# A nanobody against the strand face of an ACT domain-containing protein

An exposed phenylalanine, met by three residues of the nanobody's CDR2 loop, marked the binding site on the target, an ACT domain-containing protein from the Bacteroidota/Chlorobiota group. All structures and binding outcomes described here were computed; none was measured.

Target sequence: MEKIKELFIVVENKPGSLGELLGHLAKEKINIEAIGLFQDLAKLSVSDIERATKALSAHKYEVETREVLRLELDNKPGTFAVIATRLANAGLNIDYFYGTVGKGQKSAAVIIDVADIDGAMSVLQGIEE

Starting nanobody: EVQLVESGGGLVQPGGSLTLSCAASGFTFSTYAMAWYRQAPGKKRELVAYIDRGGTKAYMKSVKGRFTISRDNAKNSVYLQMNSLRAEDTAVYYCAAINFLSDDVYWGQGTLVTVSS

Predicted complex (target, then binder):
């Protein structure tokens, strides 16, 4: 598990706005590893945060970054329930998460927003294996 | 009961300033992301400014550098400082409390901002 930087950007509430933003990343051959969209807020985990930030800023997007926790989890029943329970028992609240399916659908990458990332990493030590 | 009460709207000249306030009750304010949305007549509601529980902020393109969102967790309040106001900023402004896990958004009643000569 690791701390990563997540992009988040306010997108316009009109057709094509998200597609245009994602098109700028595609032109730079930057992979989107995971994406969440909620009420005009786009949250992106990308393969190259520095290049993505530069590309979007060149197109006048207001791009912000923040630290989040990334986990690689077995894609089997109850795996996330264990994580959520451990964090809850330590008094650590999950604010949001999003993810993708790993290769061969045996694992998933999960991005977790939690207020105390270092505390969450300590509580979840060994959870990936 | 969840309540969000906006105040500070009004009529202002182009280039002027306003401070919007939102007082929250009925939930644990410090654990929520907060936002300001606006809706002009005949337009869809749009996200103006966002602040997470840790104070990280985001803005729509057209207001960056002119508007500042802030929060005071001790007062259960979120603010929007609006400077260099333009006619296109005329809208009803809504305070929102966001829970991404439950996909719930709590909305205020809105406060009208009119930018006109």
């Amino acid at each position: 598990m690791e701390k990563i930087k997540e992009l988040f950007i306010v997108v316009e509430n009109k057709p094509g706005s998200l597609g245009e933003l994602l098109g700028h990343l595609a032109k730079e051959k930057i992979n989107i590893e995971a994406i969440g969209l909620f009420q005009d807020l786009a949250k992106l985990s990308v393969s190259d945060i520095e290049r993505a930030t530069k590309a979007l800023s060149a197109h006048k997007y207001e791009v912000e970054t923040r630290e989040v926790l990334r986990l690689e989890l077995d894609n089997k029943p109850g795996t996330f329930a264990v994580i959520a329970t451990r964090l809850a028992n330590a008094g650590l609240n999950i604010d949001y998460f999003y993810g993708t399916v790993g290769k061969g659908q045996k694992s998933a990458a999960v991005i977790i927003d939690v207020a105390d990332i270092d505390g969450a990493m300590s509580v979840l030590q060994g959870i990936e294996e | 009961e969840v309540q969000l009460v906006e105040s500070g709207g009004g009529l202002v000249q182009p280039g002027g300033s306003l401070t919007l306030s939102c007082a929250a009750s009925g939930f644990t304010f410090s654990t929520y992301a907060m936002a300001w949305y606006r809706q002009a007549p005949g337009k869809k509601r749009e996200l103006v400014a966002y602040i997470d529980r840790g104070g990280t902020k985001a803005y729509m393109k057209s207001v960056k550098g002119r508007f500042t969102i802030s929060r005071d967790n001790a007062k259960n309040s979120v603010y929007l400082q609006m400077n260099s106001l333009r006619a296109e900023d005329t809208a009803v402004y809504y305070c929102a409390a966001i829970n991404f896990l439950s996909d719930d958004v709590y909305w205020g009643q809105g406060t009208l901002v009119t930018v006109s000569s």

Residues are numbered sequentially along each chain, not by an antibody scheme. Initially, CDR2 covered that phenylalanine, target Phe8, while CDR3 gathered around target Phe38. Each step mutated the baseline, the best binder up to that point.

## CDR3 and neighbouring CDR2 contacts

L101K replaced a CDR3 leucine that rested against target Ile94 and Phe97. Neither variant nor baseline was predicted to be the better binder, so leucine stayed. The lysine hydrogen-bonded to target Asn93 and paired backbones with Asp95, perhaps offsetting the lost hydrophobic contact.

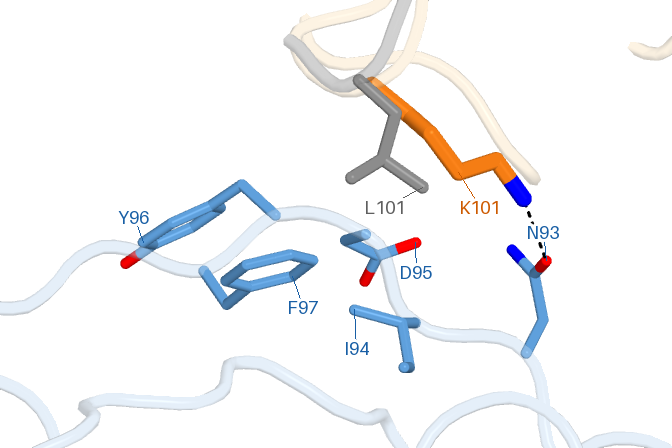
L101K, with the old side chain gray, the new one orange and target residues, including Asn93, Ile94 and Phe97, blue. Throughout, dashed lines are the polar contacts of just the one model drawn; the description keeps to bonds found in a majority of the models.

R53L removed a CDR2 arginine that formed a salt bridge with target Asp95 and touched Ala115. Predicted affinity decreased. The variant could not be placed reliably on the target, leaving the loss of charge pairing a plausible but unconfirmed cause.

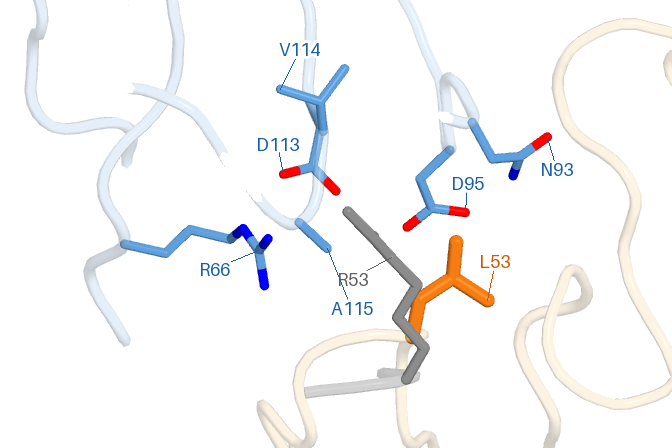
R53L beside target Asp95 and Ala115.

V105N changed a CDR3 valine lying against target Phe38 and Gln39. It left computed affinity about unchanged and was not kept. The asparagine hydrogen-bonded to target Gln39, possibly compensating for reduced packing around Phe38.

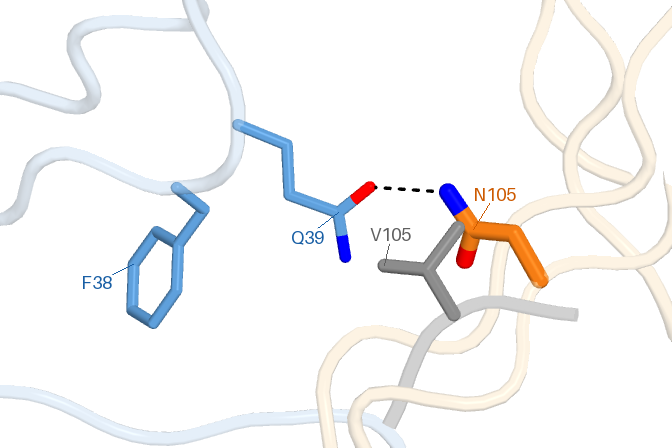
V105N beside target Phe38 and Gln39.

F100L shrank a CDR3 residue that contacted target Phe38, Leu41, Lys43 and Tyr96. The variant was expected to bind about as well as the baseline, which stood. Leucine still reached both target rings, suggesting that an aromatic side chain was unnecessary here.

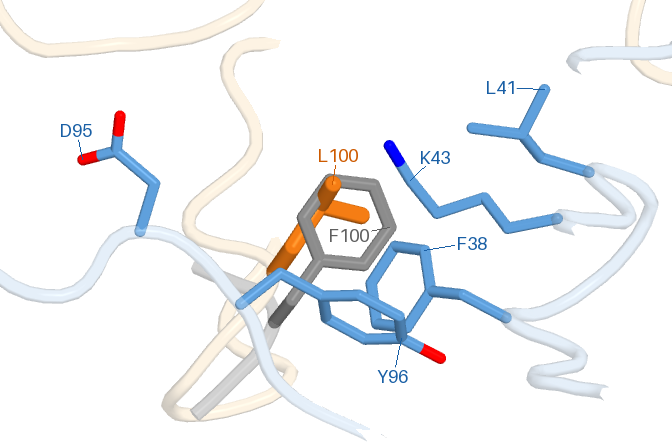
F100L among target Phe38, Leu41 and Tyr96.

A58V enlarged a CDR2 alanine set against target Phe8. Of the two designs, the baseline was the better predicted binder. No dependable model of the complex emerged, though a branched side chain may have crowded the ring.

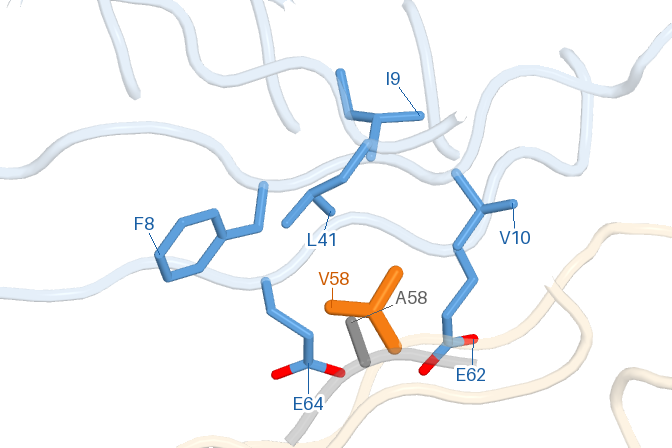
A58V near target Phe8 and Val10.

F100M returned to the phenylalanine contacting target Phe38, Leu41, Lys43 and Tyr96. Predicted affinity increased, and the variant became the baseline. Methionine touched target Phe38, Leu41 and Tyr96, and its flexible, nonpolar chain probably fitted among them better than a ring or branched chain.

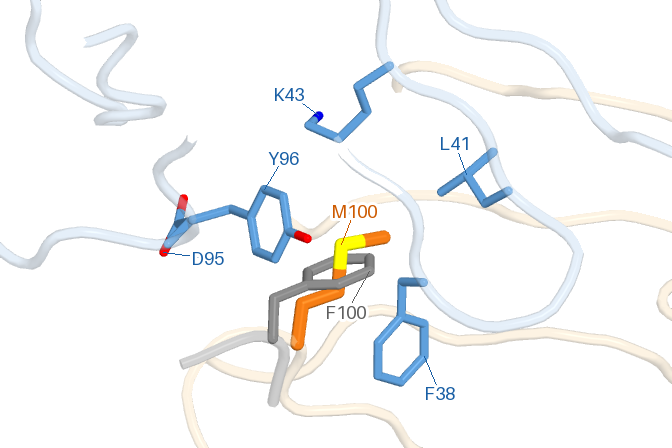
F100M among target Phe38, Leu41 and Tyr96.

L101R exchanged the leucine against target Ile94 and Phe97 for arginine. This lowered modelled affinity. Arginine bonded to target Asn93 and Asp95 as lysine had, so local contacts did not explain the different result, although two framework hydrogen bonds disappeared elsewhere.

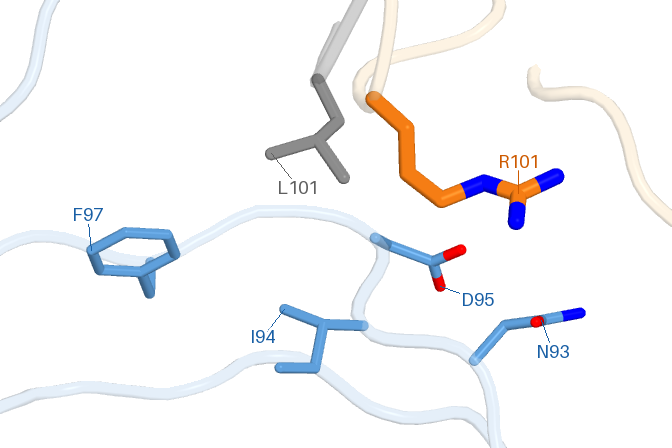
L101R beside target Asn93, Asp95 and Phe97.

## CDR1 and the rim of the site

T31D altered a CDR1 threonine with no persistent target contact. The variant was predicted to bind much like the baseline and was not retained. Aspartate also found no partner, consistent with a position outside the interface.

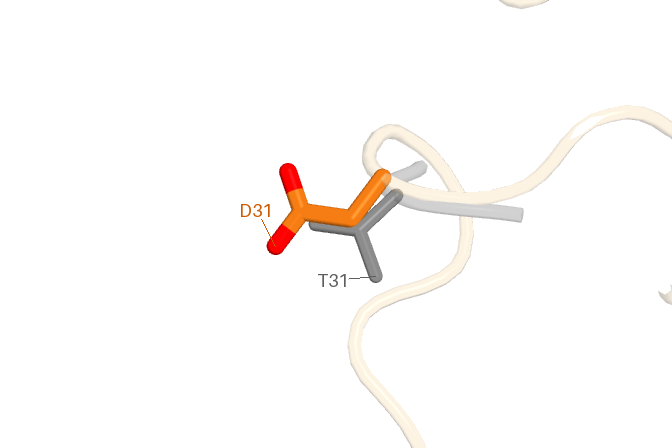
T31D, with no target residue near enough to draw.

G54R+D104Q changed a CDR2 glycine and a CDR3 aspartate, neither in steady contact with the target. The variant was the better predicted binder and became the baseline. Binder Arg54 formed a salt bridge with target Asp113, hydrogen-bonded to the Glu67 backbone and touched Ala115, despite the nearby positive charge of target Arg66. Binder Gln104 remained unengaged. Arginine was thus the likelier contributor, but neither mutation was tested alone.

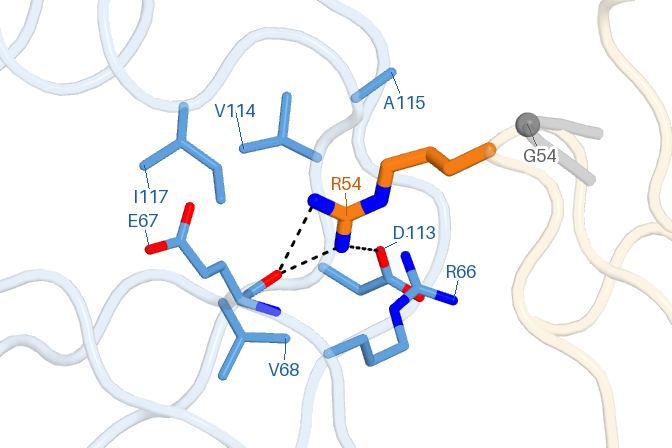
G54R near target Arg66, Glu67 and Asp113.

R54K+I98Y replaced that arginine together with a CDR3 isoleucine lying on target Phe38. Predicted affinity fell sharply. Lysine kept the bridge to target Asp113 but bonded to the backbone of Val114 instead of Glu67, while tyrosine met target Gln39 instead of Phe38. Either change, or both, could have been responsible.

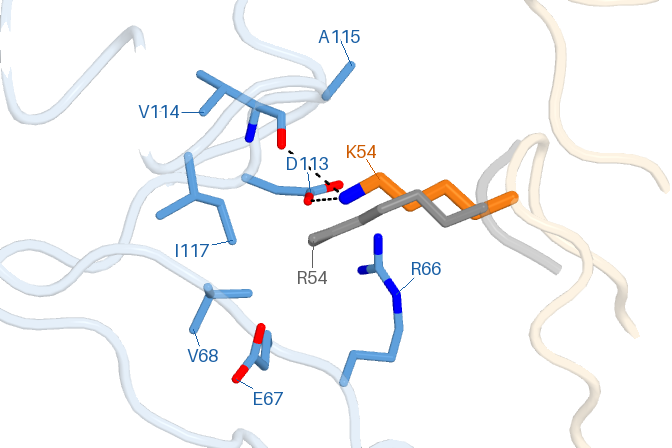
R54K near target Glu67, Asp113 and Val114.

R54H changed only the arginine linking target Asp113, Glu67 and Ala115. It reduced computed affinity. Histidine hydrogen-bonded to target Asp95 and still touched Ala115, but lost the other two links, suggesting that arginine's reach and charge mattered.

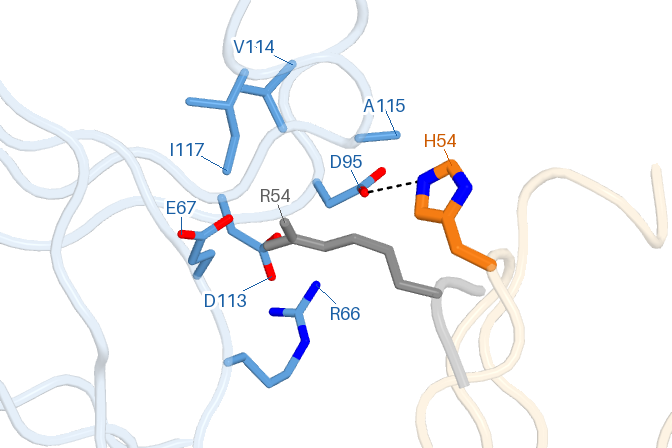
R54H near target Asp95, Asp113 and Ala115.

## The aromatic patches and their flanking charges

T56F replaced a CDR2 threonine that touched target Phe8 and Arg66. Relative to the baseline, the variant was predicted to bind far better, and it was carried forward. Phenylalanine kept both contacts and added target Glu64, probably burying more of the neighbouring ring and the nonpolar stems of the charged side chains.

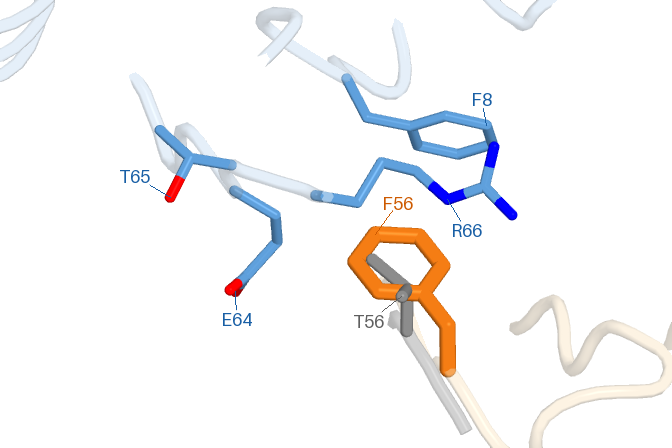
T56F beside target Phe8, Glu64 and Arg66.

F56S exchanged the ring spanning those three residues for a small polar group. The prediction favored the baseline. Serine reached only target Arg66, supporting the inference that coverage of Phe8 and Glu64 was useful.

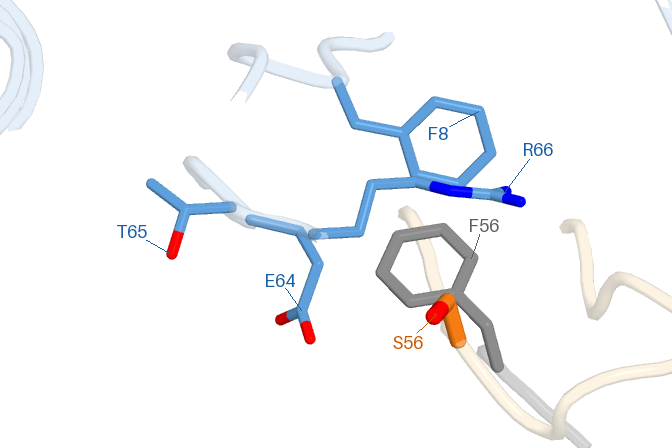
F56S beside target Phe8, Glu64 and Arg66.

Y50L removed a CDR2 tyrosine that lay against target Phe8 and Leu41. Expected affinity dropped steeply. Leucine retained only the contact with target Phe8 and was presumably too short to span both hydrophobic residues.

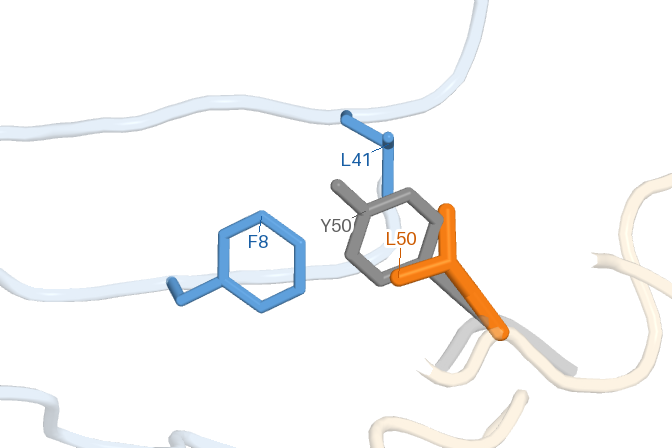
Y50L beside target Phe8 and Leu41.

M100Y replaced the methionine, which by then contacted target Phe38 and Tyr96. It greatly lowered predicted affinity. Tyrosine touched both and also target Leu41, but binder Leu101 lost its backbone hydrogen bond to target Asp95. The rigid, hydroxyl-bearing ring may have displaced the loop.

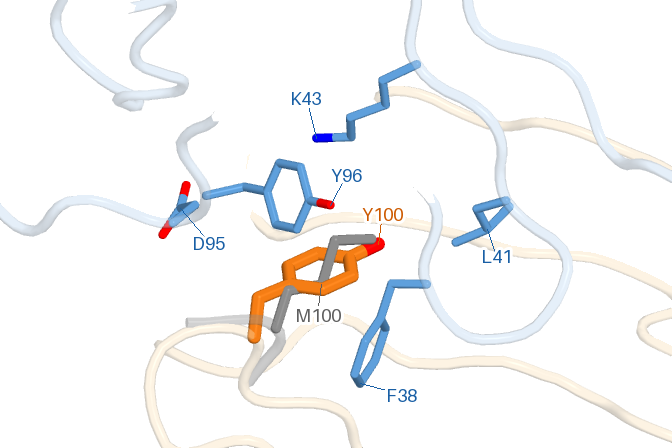
M100Y among target Phe38, Asp95 and Tyr96.

D52E lengthened the CDR2 aspartate paired with target Arg66. The variant was modelled as binding worse than the baseline. The salt bridge survived, but glutamate lay near the like charge of target Asp113, and binder Arg54 lost its bond to the target Glu67 backbone. The extra length probably disturbed this network of charges.

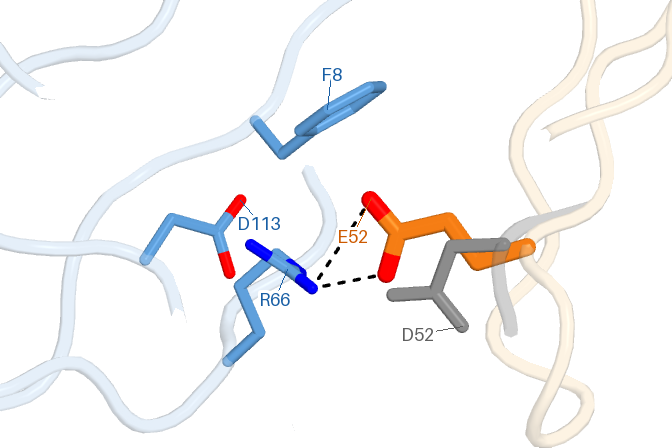
D52E near target Arg66 and Asp113.

F56Y added a hydroxyl to the ring contacting target Phe8, Glu64 and Arg66. Of the two, the baseline was by far the better predicted binder. Tyrosine touched only target Arg66, and binder Lys64 lost its salt bridge to target Glu64. Accommodating the hydroxyl may have pushed the ring out of position.

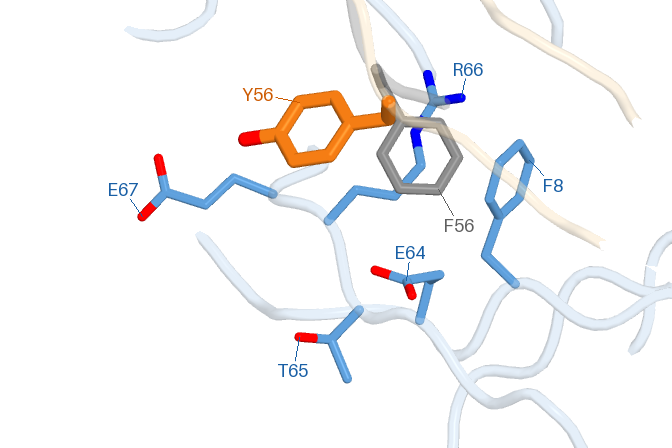
F56Y beside target Phe8, Glu64 and Arg66.

R53M substituted a neutral chain for the arginine paired with target Asp95. Computed affinity decreased. Methionine still touched that aspartate but, like leucine earlier, could offer no opposing charge, which probably accounted for the loss.

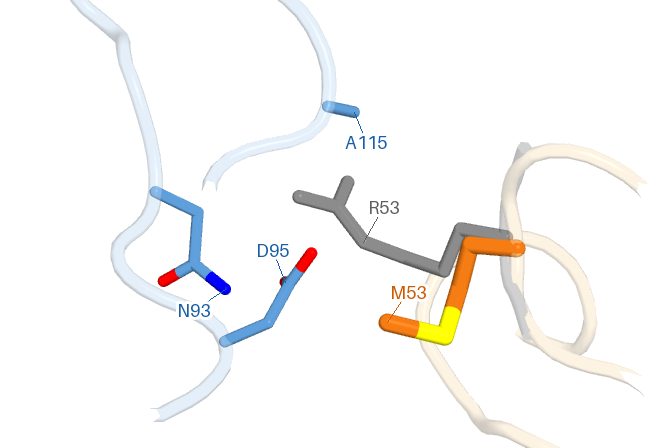
R53M near target Asn93, Asp95 and Ala115.

## The whole interface

The best design carried G54R+T56F+F100M+D104Q. It was predicted to bind far better than the starting nanobody, and its interface was modelled with confidence.

Final nanobody: EVQLVESGGGLVQPGGSLTLSCAASGFTFSTYAMAWYRQAPGKKRELVAYIDRRGFKAYMKSVKGRFTISRDNAKNSVYLQMNSLRAEDTAVYYCAAINMLSDQVYWGQGTLVTVSS

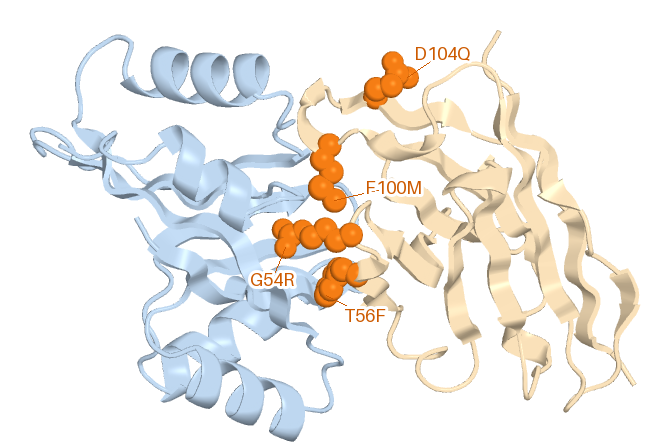
The final complex, with the target pale blue, the binder pale orange and side chains differing from the start as orange spheres.

The predictions favored closely fitted hydrophobic cover over the target's strands. Around target Phe8, this meant binder Tyr50 reaching across to target Leu41, phenylalanine at 56 and a small alanine at 58. Against target Phe38 and Tyr96, flexible methionine was preferred at binder position 100. Alongside these patches, the models favored three charge pairs: binder Asp52 with target Arg66, binder Arg53 with target Asp95, and binder Arg54 with target Asp113.

Binder positions 31 and 105 tolerated the polar replacements tried, and 101 accepted lysine but not arginine. The predictions argued against losing the ring at 50, lengthening the acid at 52, removing the positive charge at 53 or 54, using serine at 56 or adding bulk at 58. They strongly disfavored tyrosine at 56 and 100, where wholly nonpolar side chains fared best.